Substitutions in a nanobody directed against a bL12 C-terminal domain-containing protein

The nanobody covers a mostly helical surface of its target, a large ribosomal subunit protein bL12 C-terminal domain-containing protein. This surface combines an alanine-rich, largely nonpolar patch with several charged side chains. All structures and binding effects described here come from calculation, not from experiment.

Target sequence: MEAQYFELICDEPPYSVVLTAMGARRVDVWQALRRLTGLSLWRSKELTRHLPVTIFDDVARETADAAVAVLQAAGAGAERREGPPRLLGAQREPTA

Starting nanobody sequence: QVQLQESGGGLVQAGGSLRLSCAASGSIDDLYIEGWYRQAPGKQRELVAVIYDGMIYEADSVKGRFTISRDNAKNTVYLQMDSLRPEDTAVYYCNALEFGPIGKSYWGQGTQVTVSS

Predicted complex (target, then binder):
């Protein structure tokens, strides 16, 4: 993991977790987000105003898979995305 | 600091059952996601099942055959494995993932499950 200058050492590309759909159980999804991210419930609800939204960036594969599993168990659509090593992430404009 | 101790692996014939246990010691709070992963030779470690705050996920490859559960009094997570198949052969690891800005993973040492035909 390491800063913007040493991305070459990773054995595999970094992963992100993207929330793609809320499903029917919105409160369960907000609670899952609160627990995964450490954000307040209010902030977790704000995260879901515009989908898709990146919940985590630059995480281990197993961490990403666990987060996706938690979100899916809450009824959400979520996916792990694999990409090239990234020094700086792009963020969606409306999420904080 | 959290330490995880797995038990219950072994050799079993196809169609058989095993129950894996993962006992946690040390300070654990309810911010952990607990789960089971497995790694077959030559493959990446893959998620099998997760339990967190009453919610359960089971991978599609094991759904209906494996059941994750937790005994809070014993601070132990179980993986009941029924209708075992040779492709379930792997080293099984339990994991506790701490939430927050800097998530920590704690891993057991693994327990071998071998399913023969």

Residues are numbered sequentially along each chain, without an antibody numbering scheme. At the outset, the nanobody's framework meets target Arg61, Glu62 and Asp65, while its CDR loops cover target Arg35, Leu36, Thr63 and the helix around Val70. Every substitution is in the nanobody, and each design is built on and compared with the best one so far, called the working design.

(1) Phenylalanine in place of Asp53, in CDR2, is predicted to bind far worse. The aspartate lies against target Arg35 and forms a salt bridge with it, whereas the variant has no reliable modelled placement. An uncharged ring cannot supply that pairing, which probably explains the loss.

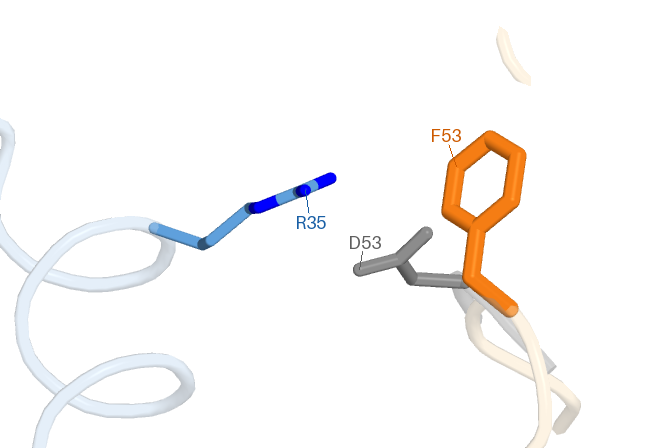
Phenylalanine in place of Asp53 near target Arg35, overlaid on the earlier pose, with the old side chain gray, the new one orange and target residues blue. Each close-up shows one of several predicted models, with close polar atoms joined by dashes; the text follows the consensus of the predictions, so the two can differ.

(2) With valine in place of Tyr57, in CDR2, the modelled interaction gets much weaker. The tyrosine rests on target Ala69, and without it the calculation settles on no convincing complex. A short, branched side chain may be unable to cover this low-lying stretch of helix.

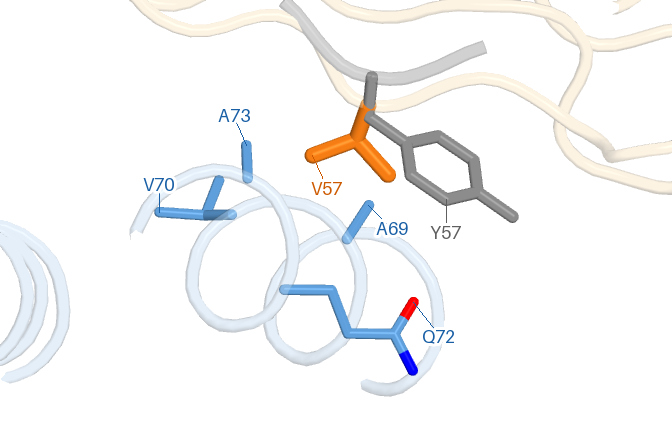
Valine in place of Tyr57, overlaid on the earlier pose, with target Ala69, Val70, Gln72 and Ala73.

(3) Glutamate in place of Tyr52 (CDR2), together with tryptophan in place of Phe99 (CDR3), is strongly disfavored by the calculation. Tyr52 touches target Arg35 and Val70, and Phe99 touches target Arg35 and Leu36; the variant's position is uncertain. Either a charge beside the nonpolar valine or a bulkier ring at 99 could be responsible.

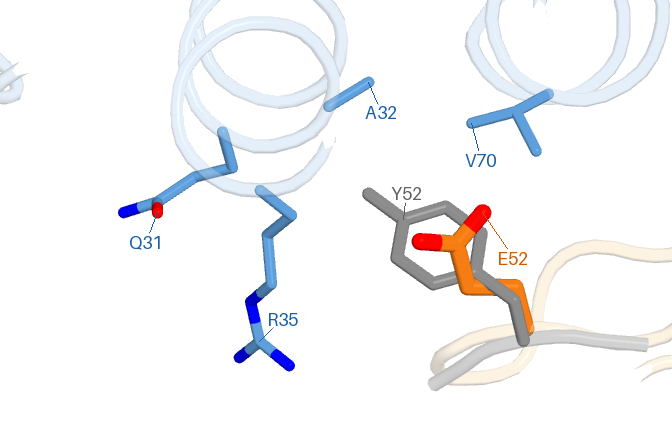
Glutamate in place of Tyr52, overlaid on the earlier pose, with target Gln31, Ala32, Arg35 and Val70.

(4) Valine in place of Ile33 (CDR1) and phenylalanine in place of Tyr52 are together predicted to stabilize the complex. Both keep their partners: target Val70 for residue 33, and target Arg35 and Val70 for residue 52. Nanobody Gly100 gains a backbone-to-backbone hydrogen bond with target Leu36, while nanobody Leu97 leaves target Thr63. The slightly smaller side chains may let the loops settle differently. Both substitutions enter the working design.

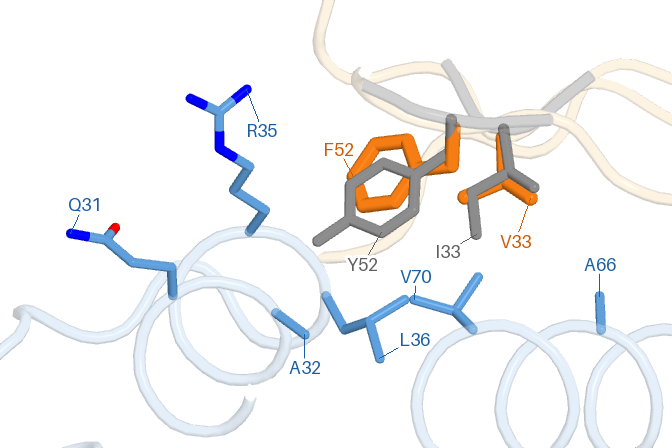
Phenylalanine in place of Tyr52 and valine in place of Ile33, with target Arg35, Leu36, Ala66 and Val70.

(5) Leucine in place of both Phe52 and Phe99, with isoleucine in place of Gly103 (CDR3), is predicted to destabilize the complex severely. In the working design, Phe52 meets target Arg35 and Val70, Phe99 now spans target Leu36, Phe56, Thr63 and Ala67, and Gly103 has no lasting contact. No dependable pose emerges, so the cost of losing either ring cannot be separated from that of stiffening the loop.

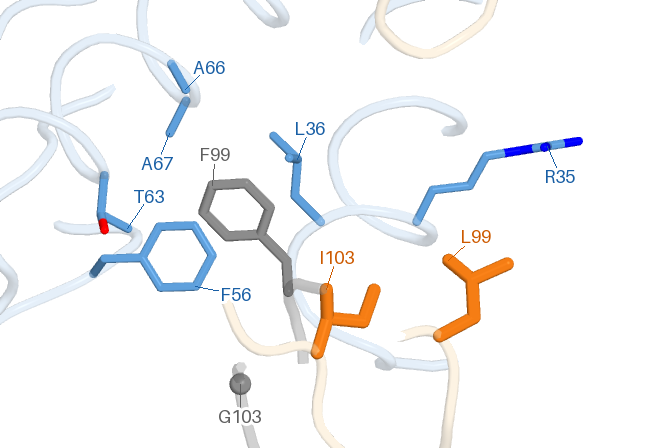
Leucine in place of Phe99 and isoleucine in place of Gly103, overlaid on the earlier pose, with target Leu36, Phe56, Thr63 and Ala67.

(6) Alanine in place of Gly100, in CDR3, makes the modelled interaction stronger. The backbone hydrogen bond to target Leu36 persists, nanobody Met55 gains contact with target Ala32 and Val70, and nanobody Ile102 reaches target Phe56. Alanine restricts the backbone more than glycine does and may steady the loop in a useful shape. It is carried forward.

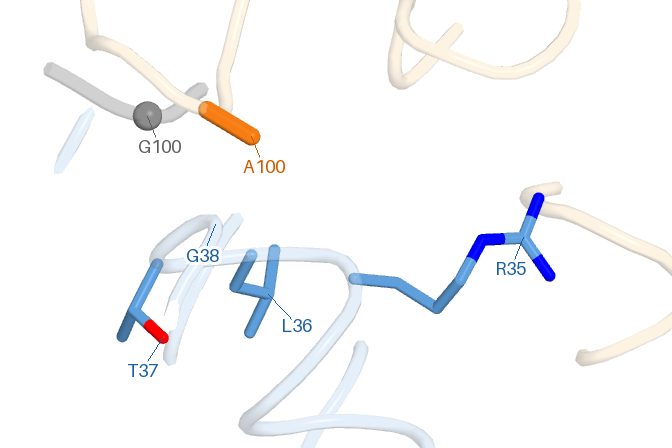
Alanine in place of Gly100, with target Arg35, Leu36, Thr37 and Gly38.

(7) The calculation strongly disfavors the combination of isoleucine in place of Val33, tyrosine in place of Asp53 and tryptophan in place of Phe99. The original residues respectively touch target Val70, pair with target Arg35 and cover the patch around target Leu36 and Phe56. The variant cannot be placed with confidence. Losing the salt bridge is a plausible cause, as in design 1, though the tryptophan may contribute.

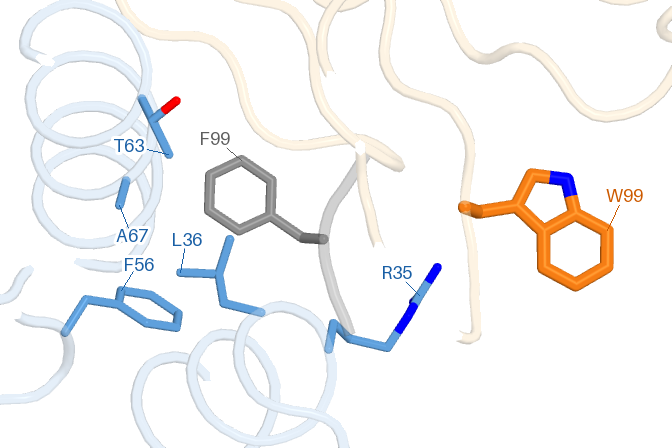
Tryptophan in place of Phe99, overlaid on the earlier pose, with target Arg35, Leu36, Phe56, Thr63 and Ala67.

(8) A design with histidine in place of Phe52, leucine in place of Phe99 and arginine in place of Ile102 (CDR3) is predicted to bind far worse. His52 keeps target Arg35 and Val70 but loses Leu36, which Phe52 has come to touch, and Leu99 retains only target Leu36. Arg102 gives up the isoleucine's contacts with target Phe56 and Thr63. Nanobody Leu97 regains target Thr63, but nanobody Val50 and Met55 lose helix contacts. The polar replacements probably suit this nonpolar surface poorly.

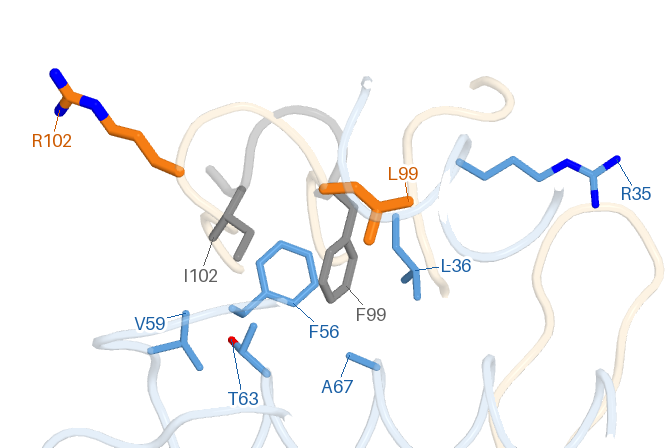
Leucine in place of Phe99 and arginine in place of Ile102, with target Leu36, Phe56, Val59, Thr63 and Ala67.

(9) Asparagine in place of Leu31 (CDR1), threonine in place of Gly54 (CDR2) and leucine in place of Phe99 are jointly favored by the calculation. Asn31 grazes target Arg35, unlike the leucine, and position 54 stays clear of the target. Leu99 keeps only target Leu36, while nanobody Met55 gains target Ala73 and Leu97 returns to target Thr63. Nanobody Ala100 loses its hydrogen bond, and Asp53 loses its packing but keeps its salt bridge. These mixed changes do not readily explain the gain, although they suggest that Leu99 alone does not account for designs 5 and 8. All three substitutions join the working design.

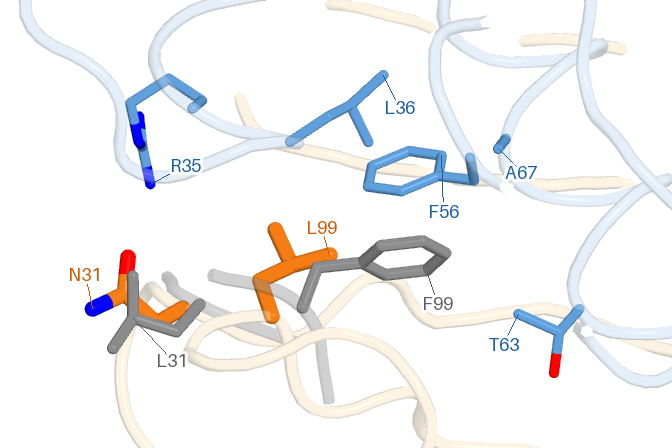
Leucine in place of Phe99 and asparagine in place of Leu31, with target Arg35, Leu36, Phe56, Thr63 and Ala67.

(10) Isoleucine in place of both Val33 and Met55 (CDR2) leaves predicted binding about the same. Ile33 adds target Ala66 to its contact with Val70. Ile55 keeps target Val70 but lacks methionine's reach to Ala32 and Ala73, and nanobody Val50 loses target Ala69. The gains and losses may cancel, and neither substitution is kept.

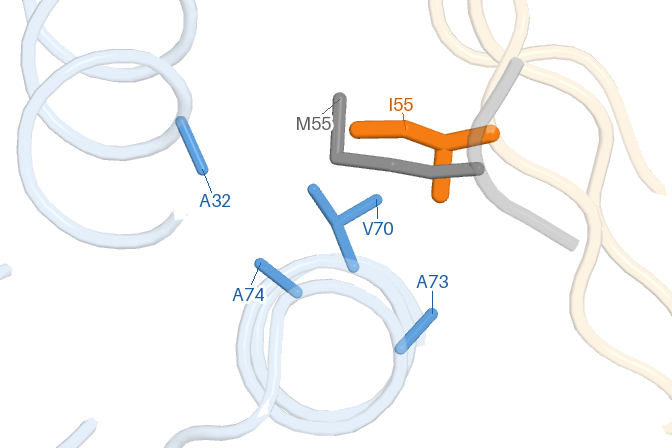
Isoleucine in place of Met55, with target Ala32, Val70, Ala73 and Ala74.

(11) With leucine in place of Glu34 (CDR1), isoleucine in place of Met55 and tyrosine in place of Glu98 (CDR3), the modelled interaction is essentially unchanged. Positions 34 and 98 make no steady contact before or after, and Ile55 again reaches only target Val70. Nanobody Asn31, Phe52 and Asp53 gain contacts around target Arg35 and Leu36, apparently offsetting those lost by nanobody Val50 and Ile102. The working design stands.

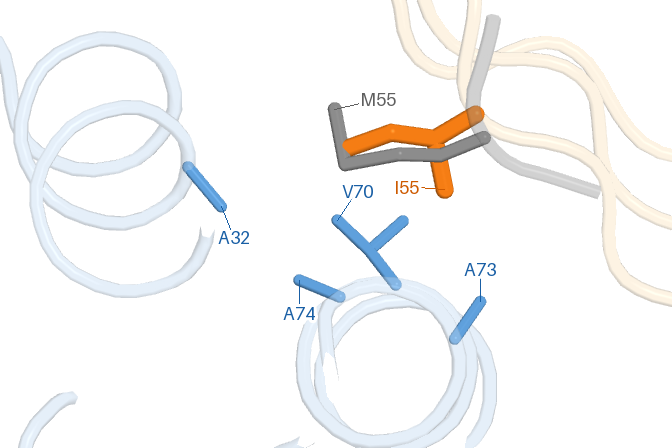
Isoleucine in place of Met55, shown with target Ala32, Val70, Ala73 and Ala74.

(12) Isoleucine in place of Val33, on its own, is neither favored nor disfavored by the calculation. Either side chain rests against target Val70, so the extra carbon seems immaterial and valine stays. This hints that the gain in design 4 owes more to Phe52, although the surrounding sequence now differs.

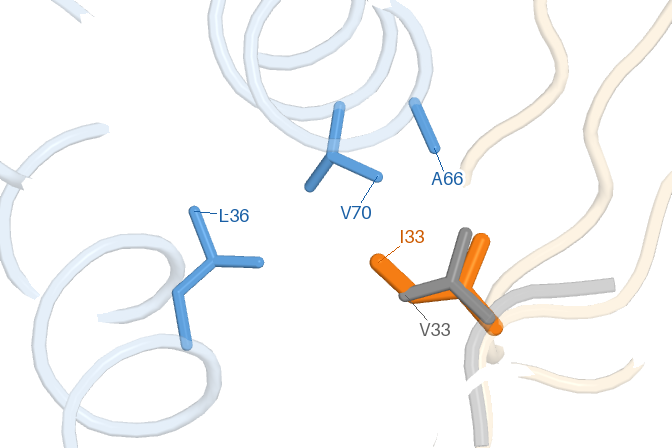
Isoleucine in place of Val33, with target Leu36, Ala66 and Val70.

(13) Asparagine in place of Ser105, in CDR3, has no clear effect on the predicted stability of the complex. The serine only brushes target Thr63, whereas the asparagine forms a hydrogen bond with it. Such a bond may merely replace one made with water. The serine is retained.

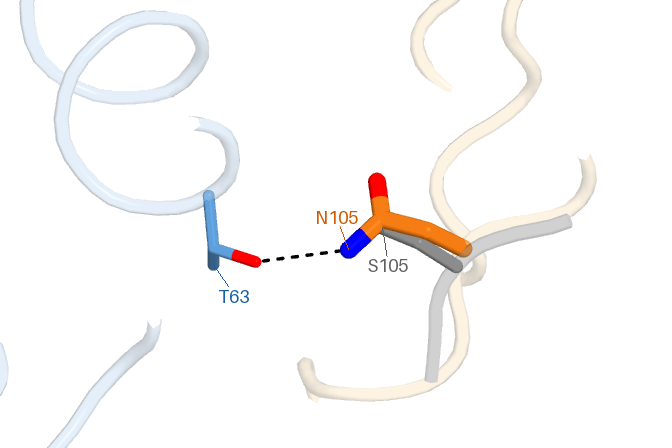
Asparagine in place of Ser105, with target Thr63.

(14) Isoleucine in place of Met55, with glycine in place of Pro101 (CDR3), weakens the modelled interaction. Ile55 keeps only target Val70, and nanobody Val50 loses target Ala69. Gly101 lightly touches target Leu36, Thr37 and Phe56, where the proline has no steady contact. Since Ile55 is tolerated in designs 10 and 11, the likelier cause is a loop loosened by removing proline.

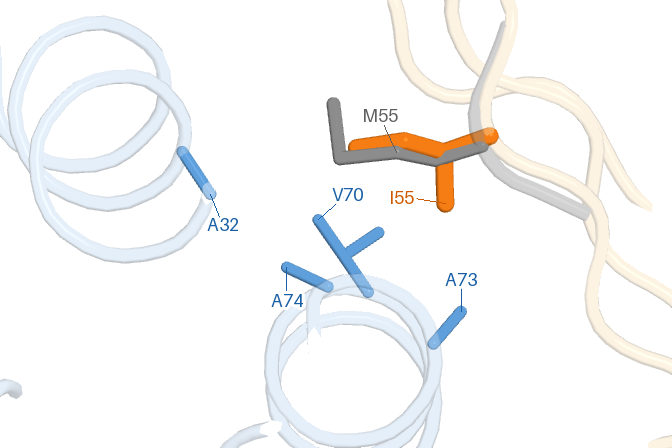
Isoleucine in place of Met55, beside target Ala32, Val70, Ala73 and Ala74.

(15) Glutamate in place of Met55, leucine in place of Ile56 and isoleucine in place of Tyr57, all in CDR2, are predicted to destabilize the complex. Glu55 loses the methionine's hold on target Ala32, Val70 and Ala73, and Leu56 loses a faint contact with target Ala73. Ile57 extends from target Ala69 to Val70 and Ala73, while nanobody Val50 leaves Ala69. A carboxylate facing the nonpolar helix is a plausible cause, but it is not isolated here.

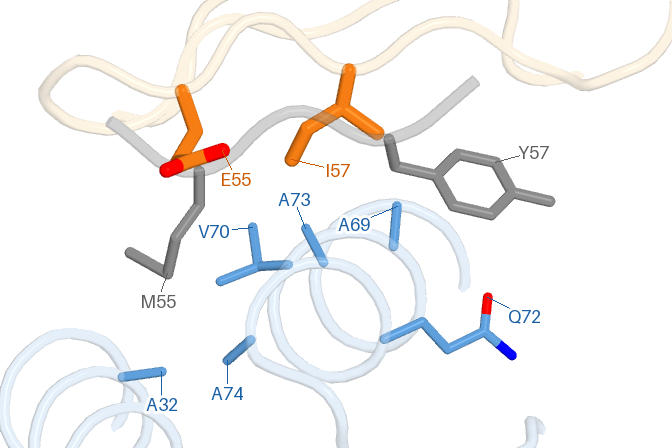
Isoleucine in place of Tyr57 and glutamate in place of Met55, with target Ala32, Ala69, Val70 and Ala73.

(16) A design with isoleucine in place of Met55 and tyrosine in place of Glu98 is predicted to bind about as well as the working design. The pose shifts, with Ile55 touching only target Val70 and position 98 still away from the target. Nanobody Asn31 gains a hydrogen bond to target Arg35, Phe52 reaches target Leu36 and Leu99 reaches target Phe56, while nanobody Val50 and Ile102 lose contacts. The exchange appears even, and it is not adopted.

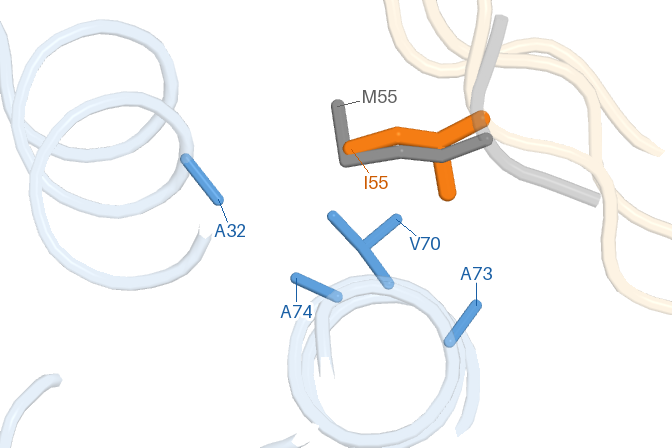
Isoleucine in place of Met55, near target Ala32, Val70, Ala73 and Ala74.

(17) With tryptophan in place of Asp30 (CDR1), tyrosine in place of Val33 and alanine in place of Phe52, the modelled interaction gets much weaker. The backbone hydrogen bond from position 30 to target Arg35 disappears, and Ala52 reaches neither target Arg35 nor Val70. Nanobody Val50 and Met55 also lose helix contacts. Tyr33 adds target Leu36 to Val70, but that apparently cannot make up for these losses.

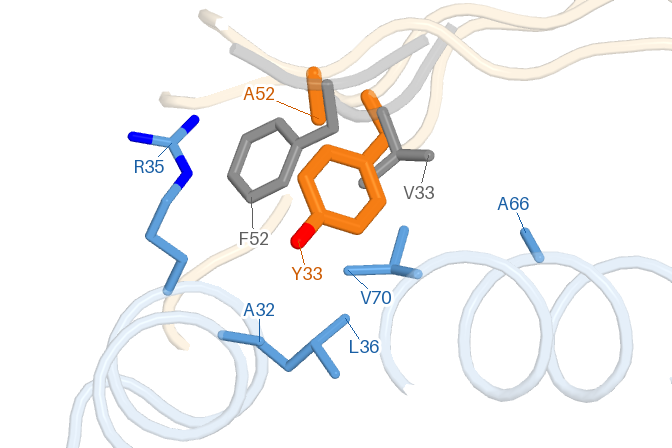
Tyrosine in place of Val33 and alanine in place of Phe52, with target Ala32, Arg35, Leu36, Ala66 and Val70.

The best design overall is design 9, which carries Asn31, Val33, Phe52, Thr54, Leu99 and Ala100. It is predicted to bind far better than the starting nanobody, and its interface is modelled with confidence.

Final nanobody sequence: QVQLQESGGGLVQAGGSLRLSCAASGSIDDNYVEGWYRQAPGKQRELVAVIFDTMIYEADSVKGRFTISRDNAKNTVYLQMDSLRPEDTAVYYCNALELAPIGKSYWGQGTQVTVSS

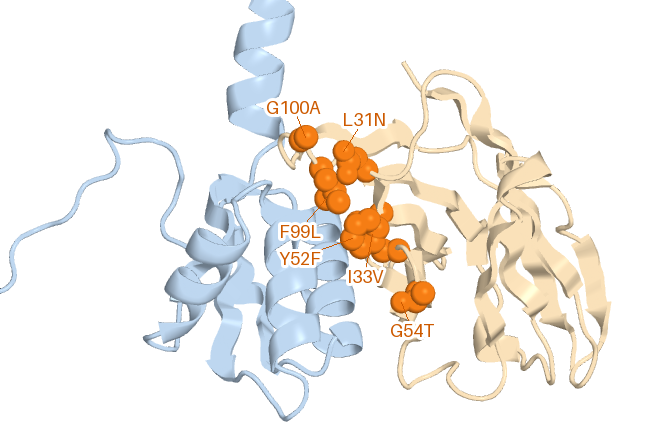
The final complex, with the target pale blue, the nanobody pale orange and the side chains that differ from the start as orange spheres.

Against this target, the predictions favor an acidic partner for target Arg35, supplied by nanobody Asp53 and supported by a backbone hydrogen bond from Asp30. Over the target helix around Ala69, Val70 and Ala73, they favor mainly nonpolar side chains on the nanobody: valine or isoleucine at 33, phenylalanine at 52, methionine or isoleucine at 55, and tyrosine at 57. In CDR3, Leu97, Leu99 and Ile102 cover target Thr63, Leu36 and Phe56, and the calculation prefers the less flexible Ala100 and, probably, Pro101 to glycine. Framework Tyr37, Gln44, Arg45, Leu47 and Trp107 hold target Arg61, Glu62 and Asp65, with a salt bridge from Arg45 to Glu62, but these positions are never varied.

The predictions argue against an aromatic residue at nanobody position 53 and valine at 57. Less certainly, because these appear only in combination, they argue against charges at 52, 55 or 102, other replacements for the ring at 52, and tryptophan at 99. An added contact or hydrogen bond does not by itself ensure better predicted binding.